The target was N-(5'-phosphoribosyl)anthranilate isomerase from Clostridium kluyveri.

Target sequence: MIKVKICGLKRDEDIKCVNRYKPDYVGFVFSKSKRQVNLEQAKMLIANLDSSIKSVGVFVDEALEYVYNTSKILALDVIQFHGLEDEEYMRHFNEFTIWKALKVRCREDILNLNYKYADGIVLDNKTAGSGKCFDWDIARHIKIKKDLILAGGINEENVETAAYIVNPDIVDVSSGVESQGYKDSSKIKMFIEKVRNIK

Starting nanobody, numbered sequentially along its chain: QLQLVESGGGLVQAGGSMRLSCAASRNSGIKVIGWHRQAPGKQRELVAKILGEVIAYADSVKGRFTISRDNTKNTVYLQMNSLKVEDTAVYYCAADLFNEDNEYWGQGTQVTVSS

This is the structural model for those sequences.
Amino acid sequence: MIKVKICGLKRDEDIKCVNRYKPDYVGFVFSKSKRQVNLEQAKMLIANLDSSIKSVGVFVDEALEYVYNTSKILALDVIQFHGLEDEEYMRHFNEFTIWKALKVRCREDILNLNYKYADGIVLDNKTAGSGKCFDWDIARHIKIKKDLILAGGINEENVETAAYIVNPDIVDVSSGVESQGYKDSSKIKMFIEKVRNIK
Amino acid sequence: QLQLVESGGGLVQAGGSMRLSCAASRNSGIKVIGWHRQAPGKQRELVAKILGEVIAYADSVKGRFTISRDNTKNTVYLQMNSLKVEDTAVYYCAADLFNEDNEYWGQGTQVTVSS
């Protein structure tokens, strides 16, 4: 059964919505973006998050101490590195569950998925946050023992096709469940229901 | 497996204070630990929790109750001040671990606040 991640939560209303519809994961973005939260904002959001939902902190090339302290303070379930973080950087987080994001344009971008210090691989569009998909046929034959997370332009209309082609463990949606720049409760509900009915 | 054992409950007069203790069989791997309560005829509700370094309280107890943790004793405390008759309930210690779906619960301890 494919799991669901809703990424880019920022408001109390977003927490209320996910507590109602219960995705498997939610993401908080700590690096520069229109969905960015700081530590104090994240504290208030996570305090109210339903215990059945796993928290993911998303970081892009941040200082090691900042990521480590933020993750410990918030008891994050997963650290997602979405920048140029290499194995040497990631080994300092060995006690955490780590996802490493790859920005996919072509087959060459996914030739080596054997990351020692990553527990999951996120496949995303080369331009993060663009809402556009990469060519999923590039990822059709990926076979890894780690979790495979499919992101980048996913929405209710395309998730079934994307899942069929890539066969991921997790689908990750952000802008695909938003209206006018904010998370949309109806879109989140429909997206989760759509994914739960795959296979 | 995690075991949680509550102690410290009993009878107290309104306006009084009481401290509950929750001894955990281990400290490693705990994501969140805290207190819930169930009054007669009501649903179980969160009272206070510690999630990493984040502390949260139910609105009904803010300013009156304080949750704290002593990692050297694997024990979590709930200091309850200015007790009201409405605080009468069975109080449960509960915890979740990282990378598990199971919730762990103590047997509960009765707190009765008399007027």

All structures and binding outcomes here were predicted from modelled complexes, and none was measured.

The first variant changed V to D at position 54, in the binder's CDR2 loop, and predicted affinity decreased sharply. The valine had rested against target K43 and A47, whereas with aspartate the binder could not be placed reliably. A carboxylate is costly to strip of water, and probably suited this spot less than a nonpolar side chain did. The starting design remained the parent, the running best on which edits were made.

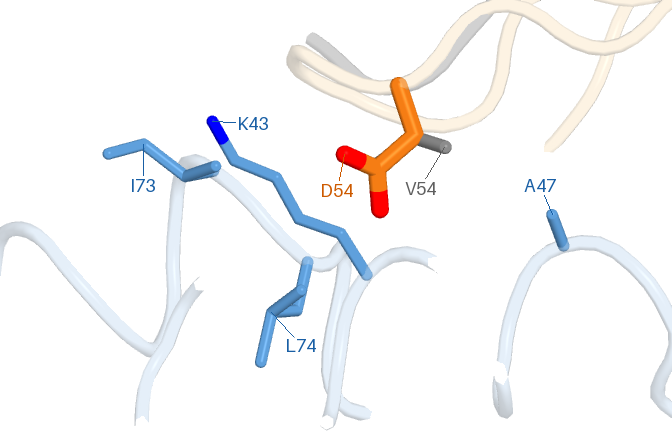
V to D at position 54, overlaid on the parent's pose, with the old side chain gray, the new one orange and target K43, A47, I73 and L74 blue. In every panel, a dashed line is a polar contact in that particular model; the description keeps to bonds found in a majority of the models.

Two edits came together next, K to Y at position 31 in CDR1 and A to F at position 56 in CDR2. The variant scored far below the parent. Binder K31 had formed a salt bridge with target D77, while binder A56 had only grazed target A47. No dependable pose emerged, and this variant could not separate lost charge from added bulk.

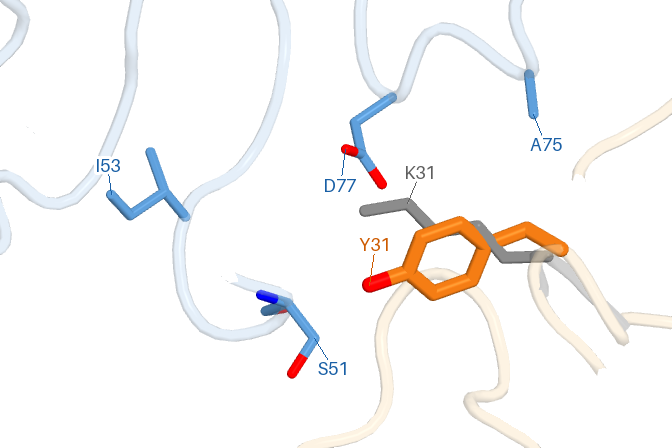
K to Y at position 31 on the parent's pose, with target S51, I53, A75 and D77.

With K to L at position 49, in CDR2, the modelled interaction became much weaker. The lysine had lain against target A47 and donated a hydrogen bond to its backbone. Leucine's side chain has no donor, which may explain why the binder's placement became uncertain.

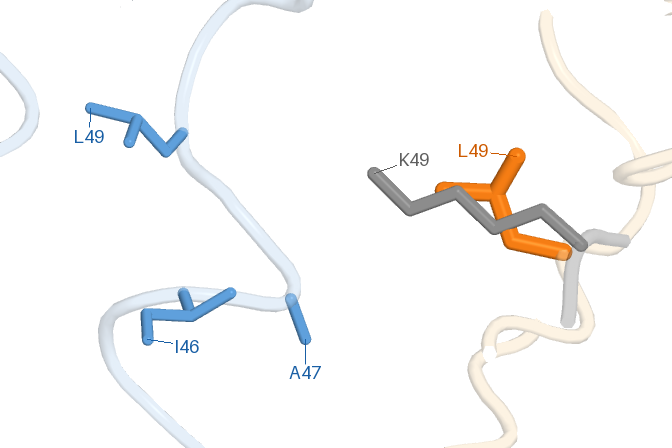
K to L at position 49 on the parent's pose, with target I46, A47 and L49.

Changing E to V at position 53, also in CDR2, gave much lower predicted affinity. The glutamate had touched target I73, and their backbones had shared a hydrogen bond. Valine could in principle make that bond too, so the contacts did not explain why no clear pose remained. Its branched side chain may have altered the loop's shape.

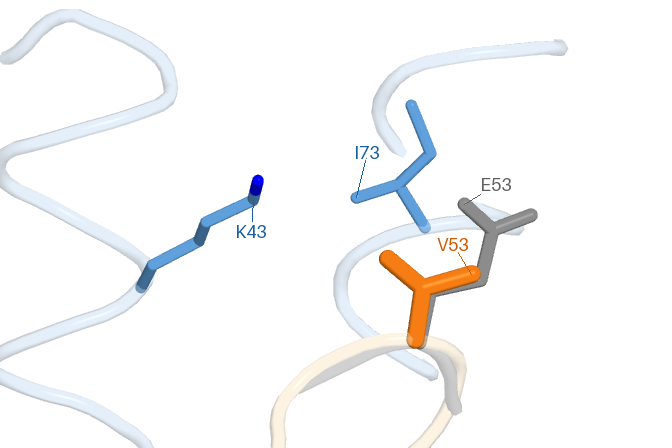
E to V at position 53, beside target K43 and I73.

The edit of K to Y at position 31 was then made alone, and it scored far below the parent. Tyrosine could not replace the salt bridge to target D77, and the complex was again poorly defined. This edit was therefore enough for a large loss, leaving the effect of phenylalanine at binder position 56 unknown.

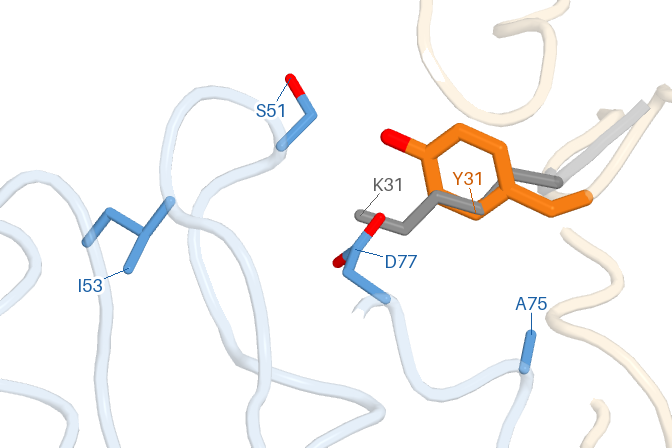
The single edit of K to Y at position 31 on the parent's pose, with target S51, I53, A75 and D77.

After K to R at position 31, predicted affinity increased. Arginine kept the contact and salt bridge with target D77 and added a hydrogen bond to the backbone of target S51. Its broad guanidinium group probably helped by serving both partners at once. Nearby, binder K49 moved its hydrogen bond from the target's A47 backbone to S51, binder V54 gained contact with target L74, and binder L51 lost target I46. This variant became the parent.

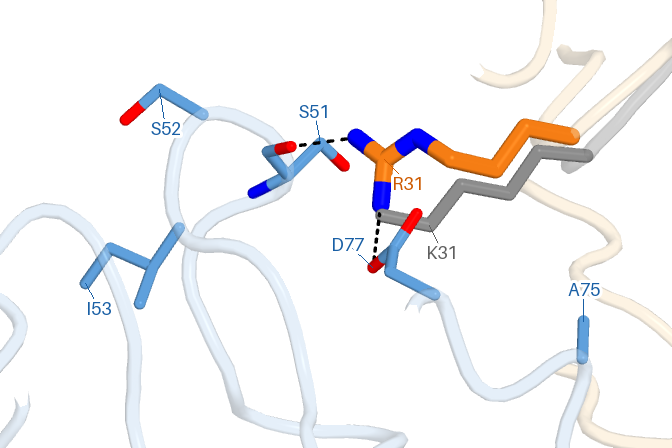
K to R at position 31, among target S51, S52, I53, A75 and D77.

An edit of R to I at position 31 made the modelled interaction much weaker. Isoleucine could supply neither the salt bridge to target D77 nor the hydrogen bond to target S51, and no reliable arrangement was found. Hydrocarbon bulk was apparently no substitute for these polar contacts.

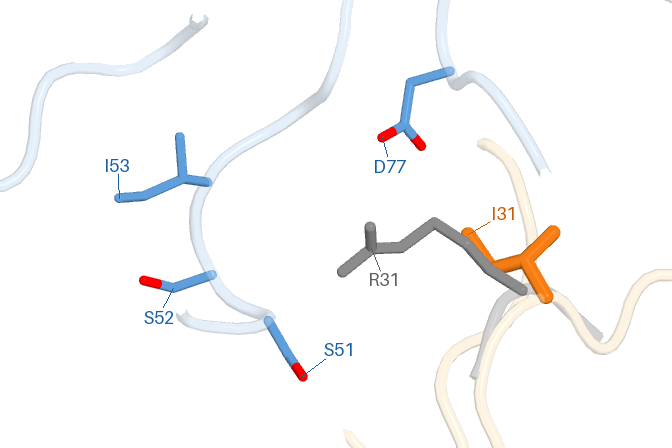
R to I at position 31 on the parent's pose, with target S51, S52, I53 and D77.

For R to S at position 31, predicted affinity was also far lower. Serine can form hydrogen bonds, but it is short and neutral, and the pose became uncertain. Spanning target S51 and D77 seemed to take length and positive charge as well as polarity.

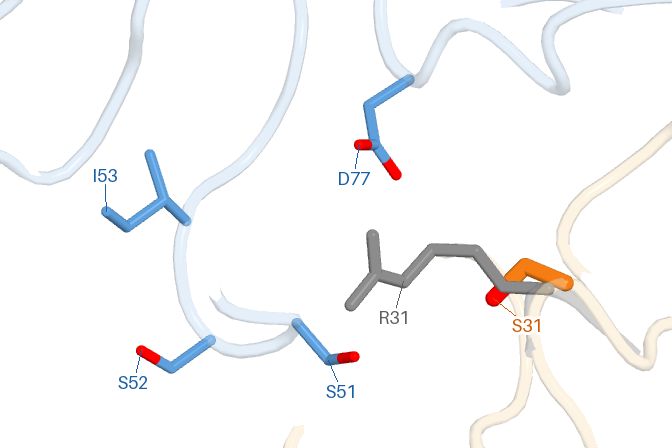
R to S at position 31 on the parent's pose, with target S51, S52, I53 and D77.

A variant with V to T at position 32, in CDR1, scored far below the parent. Valine had only brushed target S51, and threonine made no persistent contact. So small a difference did not explain the loss, though the new hydroxyl might have disturbed the binder's own packing.

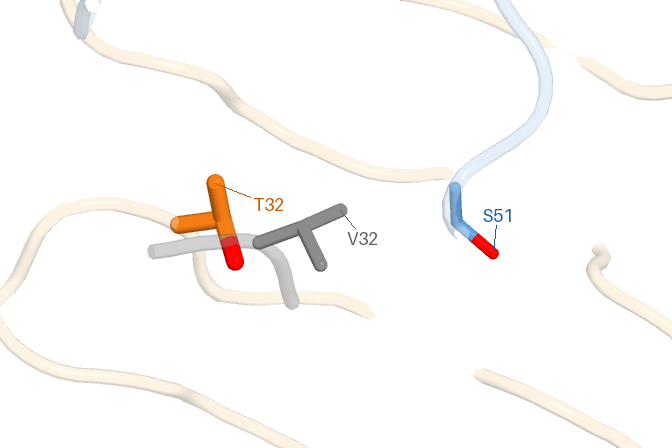
V to T at position 32, near target S51.

The next variant combined L to V at position 51 in CDR2 with E to Q at position 103 in CDR3, and predicted affinity was higher. Leucine had contacted target A75, whereas valine sat against target I46. Binder K49 lost its hydrogen bond to target S51, and binder V54 lost target L74. Position 103 had no lasting contact before or after, although removing a charge can act at a distance. Neither edit could be credited alone, and both passed into the new parent.

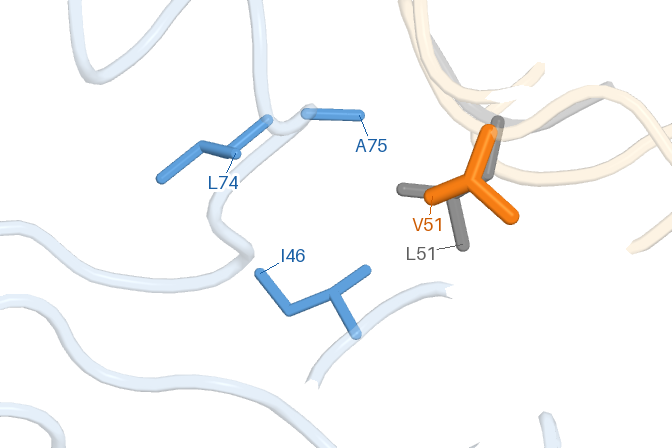
L to V at position 51, with target I46, L74 and A75.

When the edit was V to Q at position 54, the modelled interaction weakened greatly. Valine's packing against target K43 and A47 gave way to an unresolved pose. Since neutral glutamine fared poorly, as aspartate had, the position seemed to favor a compact nonpolar side chain.

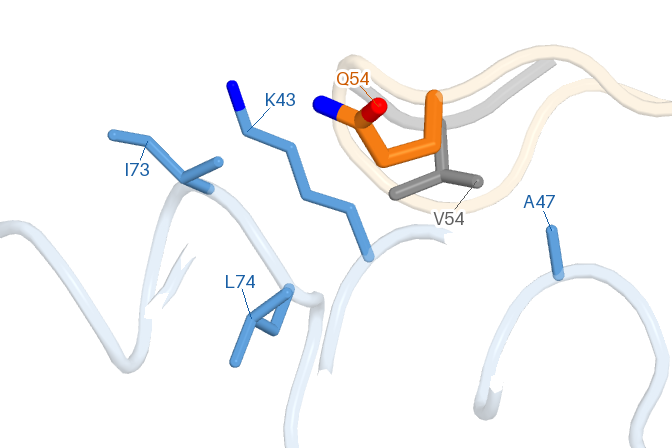
V to Q at position 54, with target K43, A47, I73 and L74.

Pairing R to K at position 31 with F to Y at position 98, in CDR3, lowered predicted affinity. Lysine retained the salt bridge to target D77 but lacked the hydrogen bond to target S51. Phenylalanine had touched target A75 and D77, while tyrosine kept only A75. Either edit could have contributed, and neither was kept.

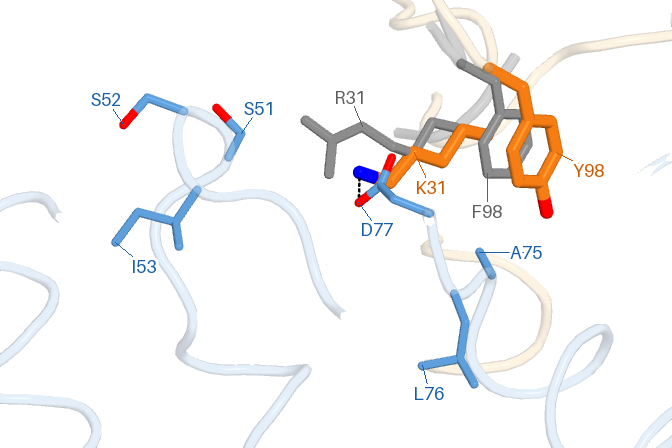
R to K at position 31 and F to Y at position 98, with target S51, S52, I53, A75, L76 and D77.

With D to F at position 96, in CDR3, the modelled interaction got stronger. Aspartate had scarcely reached target S51, but the ring lay across both S51 and S52, plausibly because small serines leave room for a flat side chain. Binder F98 shifted from target D77 to L76, and binder N99 gained hydrogen bonds with target D77 involving each residue's backbone. This variant became the parent.

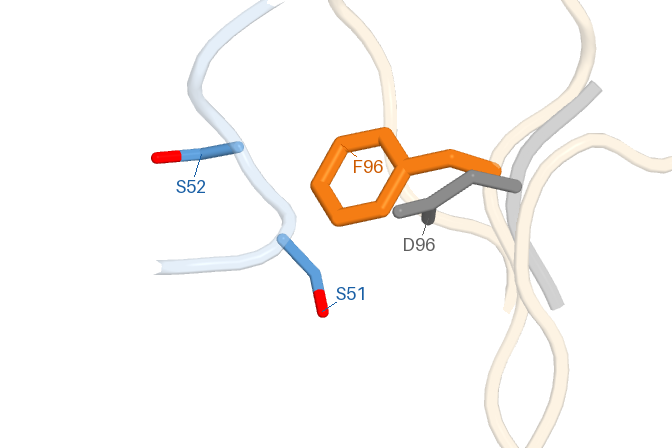
D to F at position 96, beside target S51 and S52.

Going from F to Y at position 96 left predicted affinity about the same. Tyrosine covered the same target serines, while binder F98 returned from target L76 to D77 and binder N99 lost its bonds to D77. This suggested that the ring mattered more than those neighboring contacts. The parent kept phenylalanine.

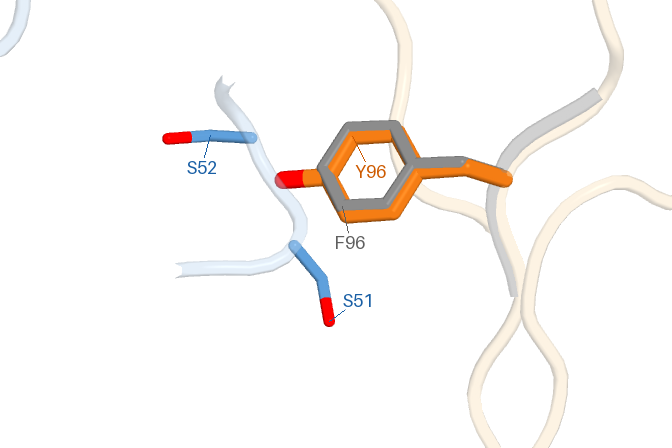
F to Y at position 96, beside target S51 and S52.

The variant carrying G to F at position 52, in CDR2, scored far below the parent. Glycine had made only glancing contact with target K72, I73 and A75, and phenylalanine yielded no trustworthy pose. The ring may have lacked room, or the loop may have needed backbone angles that glycine adopts easily.

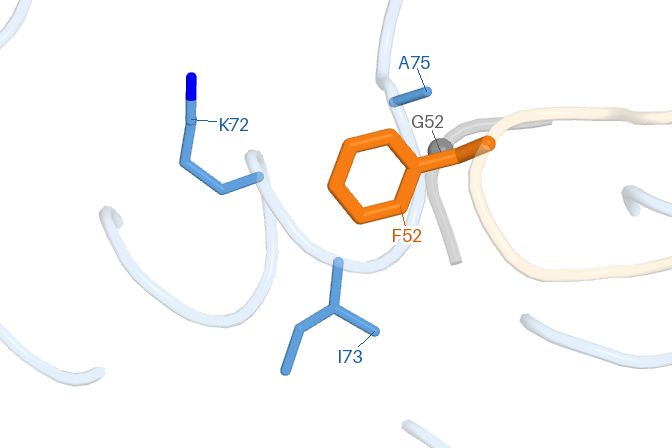
G to F at position 52, with target K72, I73 and A75.

Making R to Q at position 31 together with A to V at position 56 decreased predicted affinity steeply. Arginine had engaged target S51 and D77, and alanine had rested on target A47, but the variant had no well-defined placement. Losing the charge fitted earlier results at position 31, although crowding by valine could not be excluded.

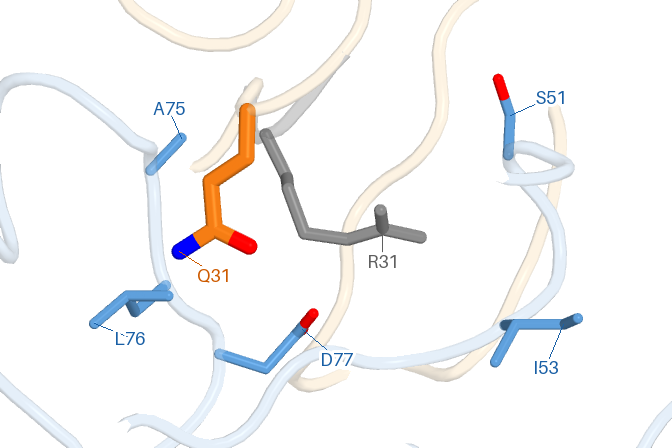
R to Q at position 31 on the parent's pose, with target S51, I53, A75, L76 and D77.

Following F to S at position 96, predicted affinity was lower. Serine made no lasting contact where the ring had covered target S51 and S52. Binder F98 and N99 changed contacts just as they had with tyrosine, so the missing ring was the likelier cause.

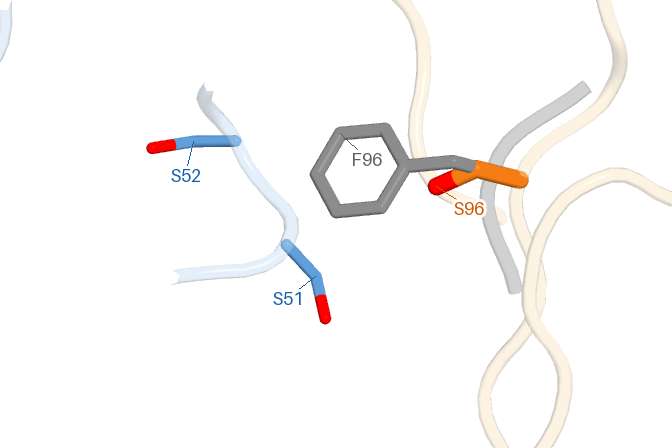
F to S at position 96, beside target S51 and S52.

The edit of K to L at position 49 was repeated on the current parent, and the modelled interaction became far weaker. Here lysine had hydrogen-bonded to the backbones of target A47 and L49, and leucine again left the pose uncertain. The same result in two backgrounds pointed to a need for the amino group.

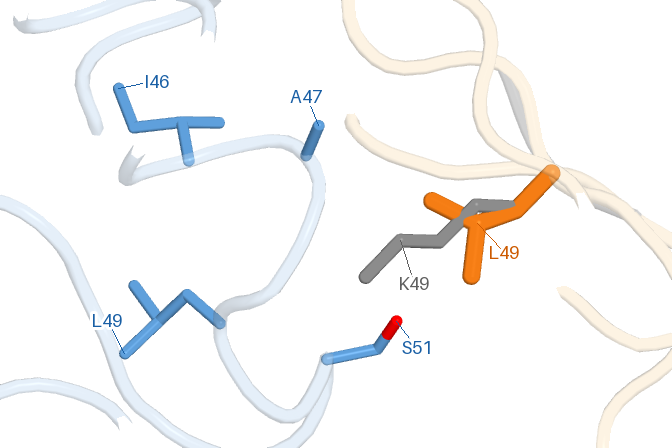
K to L at position 49 on the parent's pose, with target I46, A47, L49 and S51.

The best design overall scored far above the start. It carried K to R at position 31, L to V at position 51, D to F at position 96 and E to Q at position 103.

Final sequence: QLQLVESGGGLVQAGGSMRLSCAASRNSGIRVIGWHRQAPGKQRELVAKIVGEVIAYADSVKGRFTISRDNTKNTVYLQMNSLKVEDTAVYYCAAFLFNEDNQYWGQGTQVTVSS

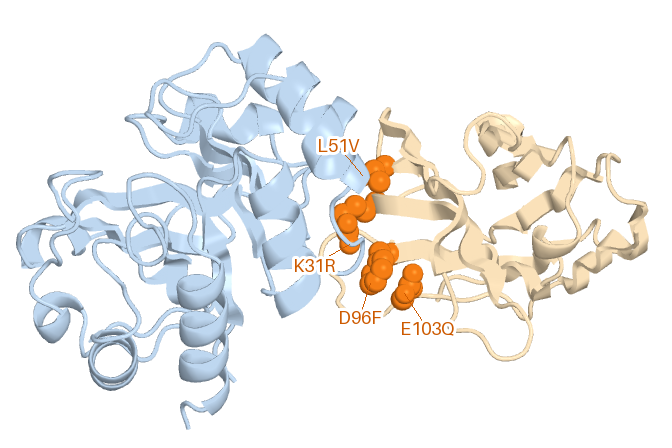
The final complex, with the target pale blue, the binder pale orange and side chains that differ from the start as orange spheres.

Against this target, the predictions favored long, positively charged hydrogen-bond donors at two binder positions: R31 for target D77 and the S51 backbone, and K49 for the target backbone at A47 and L49. They also favored an aromatic ring, F or Y, at position 96 over target S51 and S52, and compact, nonpolar V54 against target K43 and A47. Other contacts of the best design were never tested alone: binder V51 and A56 met target I46 and A47 respectively, binder F98 lay on target A75 and L76, binder N99 hydrogen-bonded to target D77 and T97, and binder D101 formed salt bridges with target K3 and K54.

In the binder, the predictions disfavored neutral residues at 31, leucine at 49, polar residues at 54 and small polar ones at 96. They also favored keeping E53, whose backbone paired with target I73, along with V32 and G52, where threonine and phenylalanine respectively cost much predicted affinity even though the original contacts were light.